# Fitting a nanobody to dephospho-CoA kinase

The surface this nanobody covers on dephospho-CoA kinase from Crocitinomicaceae combines a hydrophobic patch, where a strand meets a helix, with exposed loop backbone and several acidic side chains.

Target sequence: MLKIGLTGGIGSGKSIIGKVLTIMGYPVFNSDDNAKLLMTESNDVKNEIKNVFGEEAYIDNQLNRSFLANKIFKNSAYKEQLNAIVHPAVRKAFHKWSKEQDASIIFNEAAILFETGRYTDFDYTILVTAPEEVRINRVIIRDGSNVQAVKDRINNQWPDEKKADLASYIITNDDSSLVTQQIEVILAEVKRADNQRKHN

Starting nanobody: QVQLQESGGGLVQPGGSLRLSCAASGSLIAFKTMGWYRQAPGKQREQVATIDRLGFTKYADSVKGRFTISRDNAKNTVYLQMNSLKPEDTAVYYCNAELSSRRGGSEESWGQGTQVTVSS

Backbone model:
Amino acid sequence: MLKIGLTGGIGSGKSIIGKVLTIMGYPVFNSDDNAKLLMTESNDVKNEIKNVFGEEAYIDNQLNRSFLANKIFKNSAYKEQLNAIVHPAVRKAFHKWSKEQDASIIFNEAAILFETGRYTDFDYTILVTAPEEVRINRVIIRDGSNVQAVKDRINNQWPDEKKADLASYIITNDDSSLVTQQIEVILAEVKRADNQRKHN
Amino acid sequence: QVQLQESGGGLVQPGGSLRLSCAASGSLIAFKTMGWYRQAPGKQREQVATIDRLGFTKYADSVKGRFTISRDNAKNTVYLQMNSLKPEDTAVYYCNAELSSRRGGSEESWGQGTQVTVSS
């Protein structure tokens, strides 16, 4: 079973690629959705978060997002502590989910892959990219945000150039490129590379 | 095993032009960085030009403004356009590629080389 990490920055259209892969019949685990689910539904995760951040981290059994954001803004070490709780829980959930799949290739979709060093956990990685202007317009239309607010969010992530040095493959998701053709070429190359490795 | 095959070398007069081609046995989509290196007799191999998968290029100072690297993914080929050639450009030119391997690793592949001779 090959495990492929799928990532992309804000406005890249990573989720569209994940949906296309699902339609093509590939299992896709969404790490971002599962992180949110675990923080809300897992008693073990909730208790660990409360131990670090205090009982104020939850209001009426719901995550107090503004409280956590304010803690992390005031002291960036809290971001590392939150990640130290959530990332292992998501990895465990992904491992369990992967054993339930009857497929030769599975995907893990995550917003943050290279920044955490998690890319080495996967056999291959795919970076979904788009020109900055395209990304900005998509986020404005989707969220109703202004241009500068979107630029600030982009600037808080690693630039695509830095991620591209680490990624196995790149998909360009712009207004003129066919993403399905790119997916098919990448998957054919992954299968060839894996077959060649097994025969060596 | 990815194979790289250079072509387009030859004898040219000073001020002339040549275009080198490097054909890959697999899709260029697997390649992180491709480039051209050269080695003159009695000298160490030096980087001439590189291009990454986002189209960012780098050139040695000695060739800036005269050489242009490009890639054509549909043909699985990387090119080096060499203009205003000088006798100092005489060398064996090698294609190089850095490929992705499993778990964030990388590996290099080299072509066999093509001779470029700039002489009157």
């Amino acid at each position: 079973m090959l495990k492929i990490g799928l990532t992309g920055g804000i406005g890249s259209g990573k989720s569209i690629i994940g949906k296309v892969l699902t339609i093509m019949g590939y299992p896709v685990f969404n790490s971002d959705d599962n992180a949110k689910l675990l923080m809300t539904e897992s008693n073990d995760v909730k208790n660990e978060i409360k131990n670090v951040f205090g009982e104020e981290a939850y209001i009426d059994n719901q995550l107090n997002r503004s409280f956590l954001a304010n803690k992390i803004f005031k002291n960036s070490a809290y971001k590392e502590q939150l990640n130290a709780i959530v990332h292992p829980a998501v990895r465990k959930a992904f491992h369990k989910w992967s054993k339930e799949q009857d497929a030769s290739i599975i995907f893990n979709e995550a917003a943050i892959l290279f920044e955490t060093g998690r890319y080495t956990d996967f056999d291959y990685t795919i970076l979904v990219t788009a020109p900055e202007e395209v990304r900005i317009n998509r986020v404005i239309i989707r969220d109703g945000s202004n241009v500068q607010a979107v630029k600030d969010r982009i600037n808080n992530q690693w630039p695509d150039e830095k991620k591209a040095d680490l990624a196995s493959y790149i998909i360009t998701n712009d207004d003129s490129s066919l993403v399905t053709q790119q997916i098919e070429v990448i998957l054919a190359e992954v299968k060839r590379a894996d077959n060649q490795r097994k025969h060596n | 095993q990815v194979q790289l095959q250079e072509s387009g070398g030859g004898l040219v007069q000073p001020g002339g032009s040549l275009r080198l081609s490097c054909a890959a046995s697999g899709s260029l989509i697997a390649f992180k960085t491709m480039g051209w290196y050269r080695q003159a007799p009695g000298k160490q191999r030096e980087q001439v030009a590189t291009i990454d998968r986002l189209g960012f290029t780098k050139y040695a100072d000695s060739v800036k403004g005269r050489f242009t690297i490009s890639r054509d993914n549909a043909k699985n080929t990387v090119y080096l356009q060499m203009n205003s050639l000088k006798p100092e450009d005489t060398a064996v030119y090698y294609c190089n590629a850095e490929l992705s391997s499993r778990r964030g690793g990388s590996e290099e592949s080299w072509g066999q080389g093509t001779q470029v001779t700039v002489s009157s």

Residues are numbered sequentially along each chain, without an antibody numbering scheme. All structures and binding effects described here are predicted rather than measured. Each variant is built on the best design so far, called the working design, and replaces it only if predicted to bind better. CDR1, CDR2 and CDR3 are the nanobody's binding loops.

## The three loops and their footholds

The first variant puts phenylalanine in place of binder Ile29, asparagine in place of Arg53 and isoleucine in place of Leu54. Ile29 rests on target Tyr169, Val185 and Ile186, Arg53 hydrogen-bonds to the backbone of target Ala167 and Ser168, and Leu54 covers target Ala164 and Ile170. The predicted interaction is greatly weakened. No reliable binding pose emerges. Asparagine may be too short to reach the backbone, but the three effects cannot be separated.

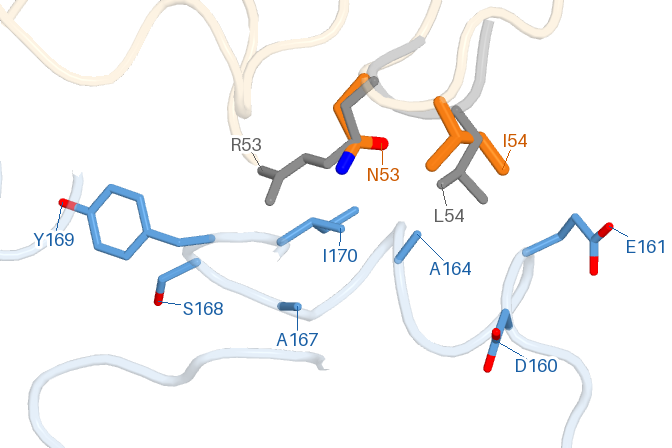
Asparagine in place of Arg53 and isoleucine in place of Leu54, overlaid on the earlier pose near target Ala164, Ser168 and Ile170, with old side chains gray, new ones orange and target residues blue. Throughout, dashed lines are the polar contacts of just the one model drawn; the description keeps to bonds found in a majority of the models.

Next comes glycine in place of binder Arg103, whose backbone hydrogen-bonds to that of target Phe122 and Asp123. This variant is predicted to bind more weakly than the working design. Its placement is uncertain. Glycine retains the necessary backbone groups, so added flexibility may be the cost in this version of the loop.

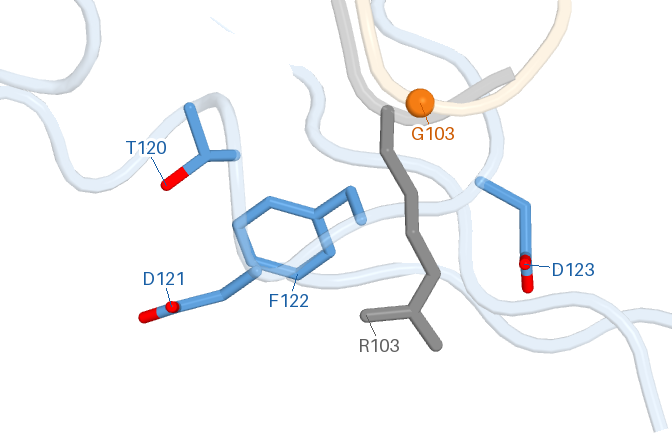
Glycine in place of Arg103, near target Phe122 and Asp123.

Another variant combines valine in place of binder Ile29, arginine in place of Ser100 and glycine in place of Ser101. Ile29 sits on the hydrophobic patch, Ser100 hydrogen-bonds to the backbone of target Ser168, and Ser101 grazes target Asp123. No appreciable effect on affinity is expected. Val29 keeps the hydrophobic contacts and Arg100 bonds to the backbone of target Asp165 and Leu166, suggesting an even exchange.

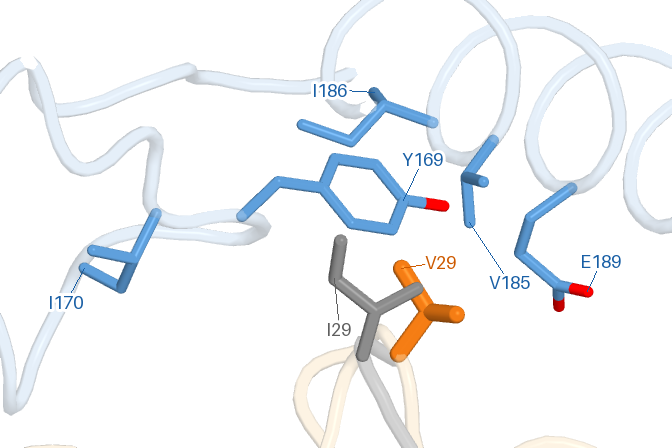
Valine in place of Ile29, near target Tyr169, Val185 and Ile186.

## CDR3 along the target loops

Glycine in place of binder Ser100 removes the side chain lying against target Ser168. Predicted binding deteriorates. The model finds no dependable pose, perhaps because the loop loses a foothold while gaining freedom to move.

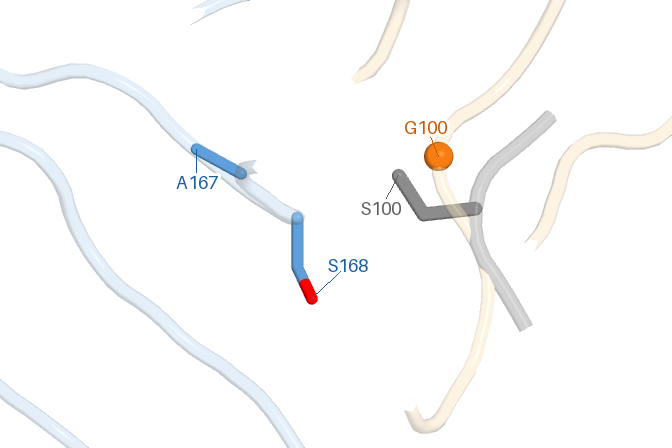
Glycine in place of Ser100, near target Ala167 and Ser168.

Proline in place of binder Ser100 exchanges the hydroxyl beside target Ser168 for a ring. This likely makes the nanobody a much tighter binder. Pro100 gives up the hydrogen bond but nestles against target Ser168 and Tyr169, while binder Arg53 gains a bond to the backbone of target Ala164. The ring plausibly supplies nonpolar contact and holds CDR3 in a suitable shape. This variant becomes the working design.

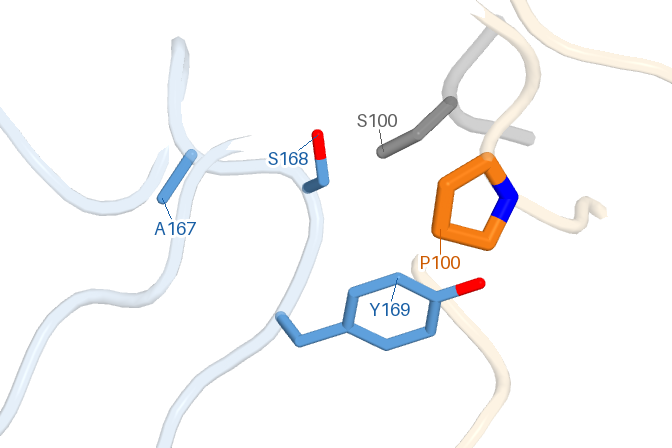
Proline in place of Ser100, near target Ser168 and Tyr169.

The next change is histidine in place of binder Arg103, which now bonds to the backbone of target Thr120 and Asp123 and forms a salt bridge with the latter. The variant is predicted to bind about as well as the working design. His103 keeps the backbone bond to Asp123 and adds one to target Phe122, possibly offsetting the lost charge pair.

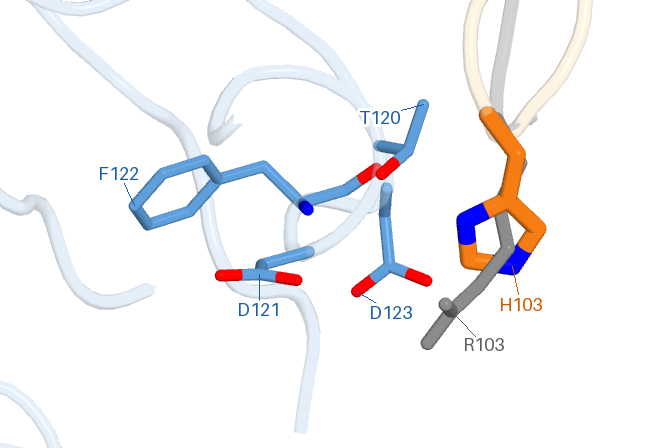
Histidine in place of Arg103, near target Phe122 and Asp123.

## Around Asp123 and the flanking helices

One variant brings together leucine in place of binder Ala30, phenylalanine in place of Lys32 and valine in place of Arg102. Ala30 touches target Glu189, and Lys32 brushes target Ala167 and Ser168. Arg102 forms a salt bridge with target Asp123 and lies against target Leu2, Tyr124 and Arg197. The modelled interaction is greatly weakened. The nanobody shifts, Val102 meets target Tyr119 and Leu166, Pro100 loses its contacts, and neither Leu30 nor Phe32 finds a steady partner. Losing the salt bridge may contribute, although no single change can be blamed.

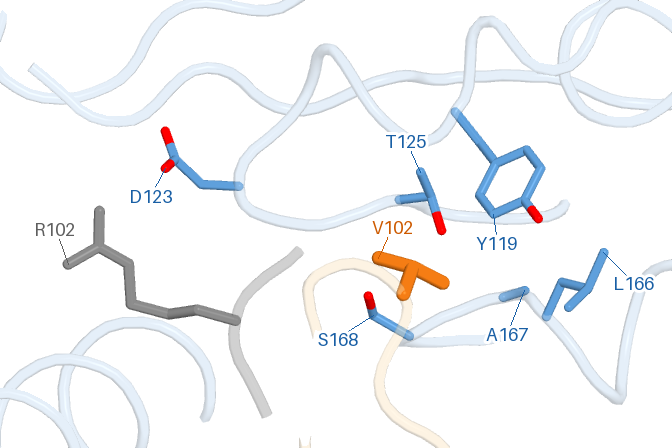
Valine in place of Arg102, with the old binder overlaid on the new pose near target Tyr119, Asp123 and Leu166.

The following variant has threonine in place of binder Ser27, phenylalanine in place of Leu54 and isoleucine in place of Arg102. Ser27 touches target Val185, Leu54 sits among target Glu161, Ala164 and Ile170, and Arg102 pairs with target Asp123. Against the working design, predicted binding is far weaker. No trustworthy pose remains. Crowding at position 54 and lost charge at position 102 are both possible causes.

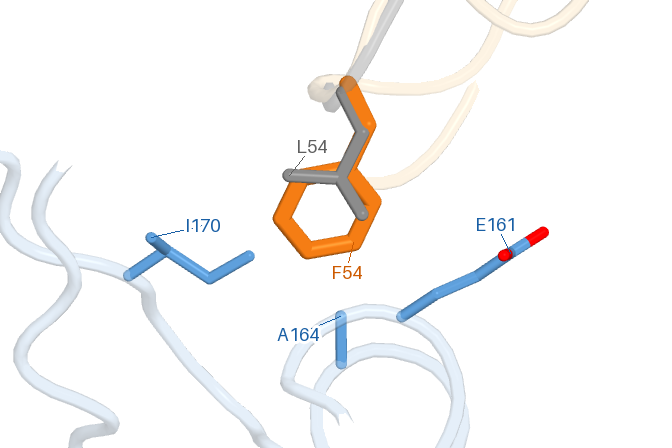
Phenylalanine in place of Leu54, overlaid on the earlier pose near target Glu161, Ala164 and Ile170.

Tryptophan in place of binder Glu107 removes a carboxylate that pairs with target Arg192 but also lies near target Glu189. Essentially no effect on affinity is expected. Trp107 makes no lasting contact, and removing an attraction together with a repulsion may leave the balance unchanged.

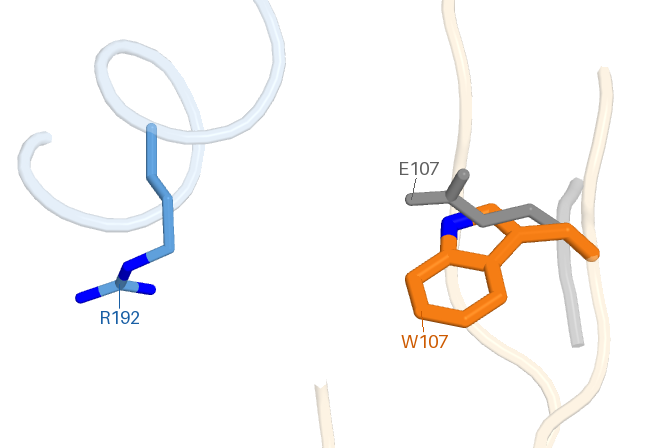
Tryptophan in place of Glu107, near target Arg192.

Glycine in place of binder Arg103 returns, now alongside Pro100, removing the side chain that reaches target Thr120 and Asp123. Predicted binding remains comparable. Gly103 preserves the backbone bond to Asp123. Since this change is harmful in the starting design, proline may steady the loop enough to tolerate it.

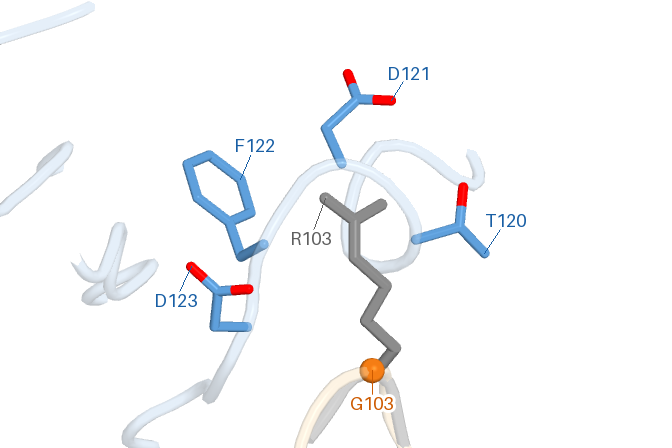
Glycine in place of Arg103, near target Thr120 and Asp123.

Next come tyrosine in place of binder Phe56, asparagine in place of Pro100 and isoleucine in place of Arg103. Phe56 leans on target Glu161, Pro100 on target Ser168 and Tyr169, and Arg103 bonds to target Thr120 and Asp123. The predicted effect on affinity is strongly detrimental. The complex cannot be modelled with confidence. Loss of the proline is a reasonable suspect, though it is not isolated here.

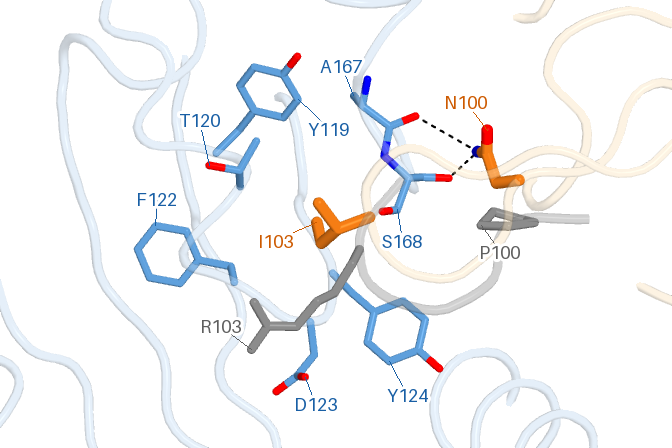
Isoleucine in place of Arg103 and asparagine in place of Pro100, near target Asp123 and Ser168.

## CDR1 and the surface around Tyr169

Histidine in place of binder Lys32 alters a residue that only skims target Ala167 and Ser168. This likely makes the nanobody a looser binder. His32 has similarly faint contact with target Ala164 and Ala167, so the contacts do not explain the result. Lysine's positive charge may suit this acidic surface at longer range.

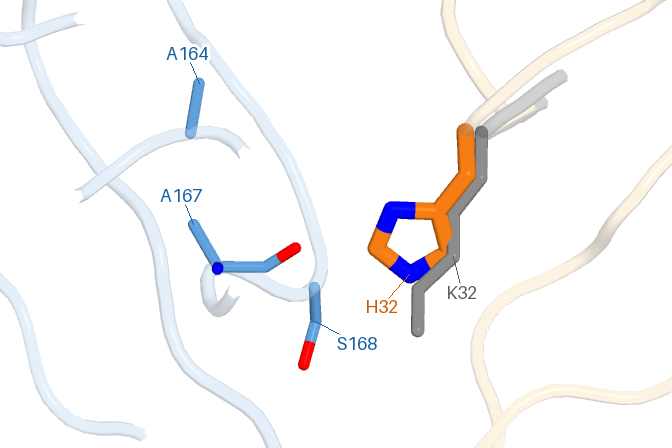
Histidine in place of Lys32, near target Ala164, Ala167 and Ser168.

Another variant carries tyrosine in place of binder Lys32, asparagine in place of Phe56 and threonine in place of Arg103. The old residues lie by target Ser168, Glu161 and Asp123, respectively. It is predicted to bind far worse than the working design. Asn56 hydrogen-bonds to Glu161, but the pose moves, Tyr32 and Thr103 lack stable contacts, and binder Pro100 leaves target Ser168. The new bond apparently cannot compensate for this rearrangement.

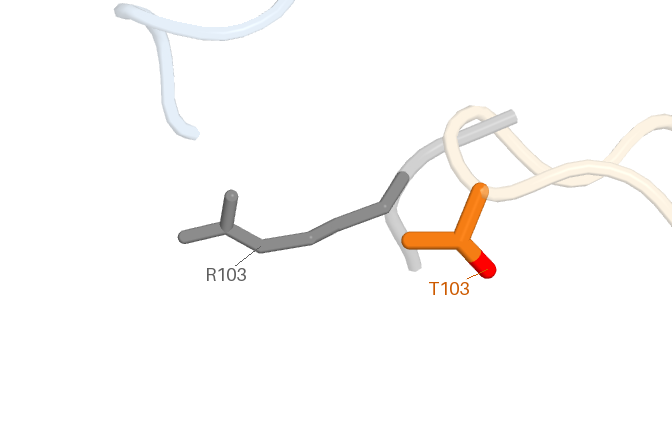
Threonine in place of Arg103, with the old binder overlaid on the new pose and no target residue near enough to draw.

Leucine in place of binder Ala30, this time alone, enlarges the side chain touching target Glu189. The predicted interaction is strengthened. Leu30 keeps that contact and reaches target Tyr169 and Val185, probably burying more of the hydrophobic patch. Its companions in the earlier triple variant evidently mask this benefit. Leu30 joins the working design.

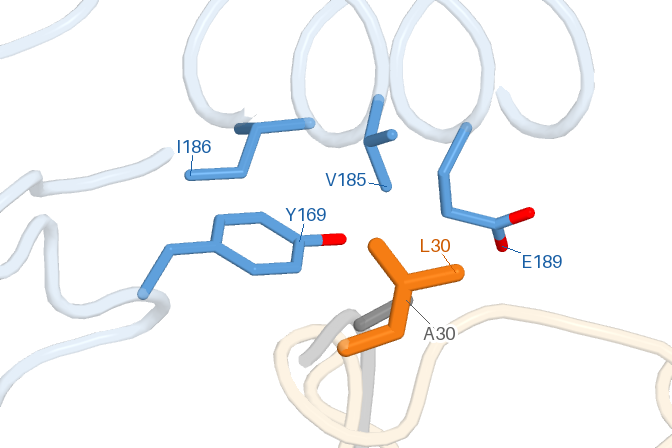
Leucine in place of Ala30, near target Tyr169, Val185 and Glu189.

## CDR3 between Asp123 and Glu189

Threonine in place of binder Arg103, also alone now, removes a salt bridge to target Asp123. Computed binding deteriorates. The backbone bond survives, and histidine and glycine give up the same bridge without penalty in the previous working design, so charge alone is an incomplete explanation. Threonine's branched side chain may suit the loop poorly, or the bridge may matter more with Leu30 present.

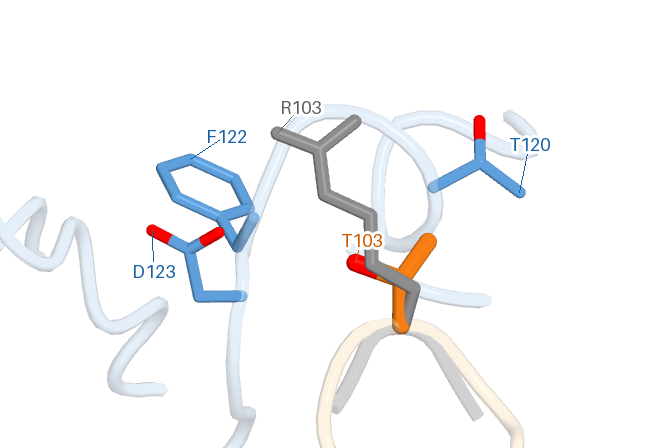
Threonine in place of Arg103, near target Phe122 and Asp123.

A further variant has asparagine in place of binder Asp52, glutamine in place of Leu99 and leucine in place of Ser101. Asp52 has no steady partner, Leu99 grazes target Glu189, and Ser101 brushes target Asp123 and Tyr124. Predicted binding is tighter than in the working design. Gln99 hydrogen-bonds to Glu189, while Asn52 and Leu101 remain largely unengaged. The new bond and the removal of a negative charge may both help, but neither is tested alone. All three changes are kept.

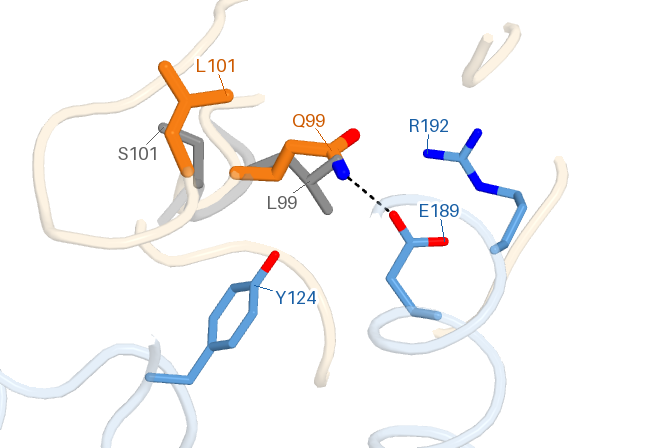
Leucine in place of Ser101 and glutamine in place of Leu99, near target Tyr124, Glu189 and Arg192.

## The whole interface

The best design carries Leu30, Asn52, Gln99, Pro100 and Leu101. It is predicted to bind far better than the starting nanobody, with a confidently modelled interface.

Final sequence: QVQLQESGGGLVQPGGSLRLSCAASGSLILFKTMGWYRQAPGKQREQVATINRLGFTKYADSVKGRFTISRDNAKNTVYLQMNSLKPEDTAVYYCNAEQPLRRGGSEESWGQGTQVTVSS

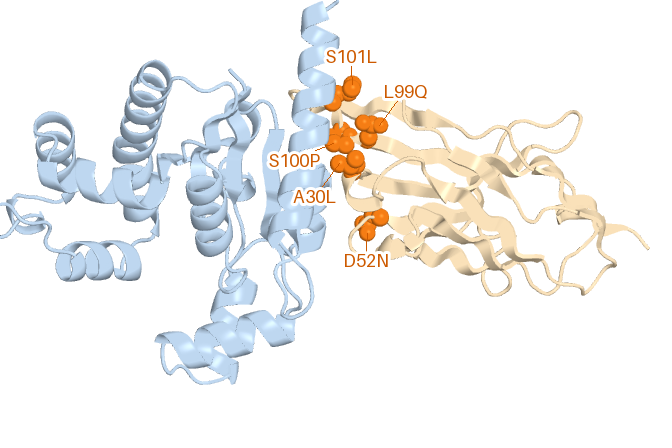
The final complex, with the target pale blue, the binder pale orange and side chains that differ from the start as orange spheres.

The predictions favor aliphatic side chains at binder positions 29 and 30, covering the patch around target Tyr169 and Val185, and proline at position 100 against target Ser168 and Tyr169. Pro100 and Leu30 have the clearest support, since each helps as a single change. A neutral hydrogen-bond donor at position 99, facing target Glu189, is favored only as part of a group.

The modelled interface also rests on binder Arg53 against the target backbone, Leu54 and Phe56 packed beside it, and Arg102 and Arg103 at target Asp123. Of these, only Arg103 is varied alone, and its tolerance depends on the replacement and the surrounding design. The predictions argue against glycine at position 100, histidine at 32, threonine at 103, and combinations that put an aromatic ring at 32 or trade Arg102 for a branched hydrophobic residue.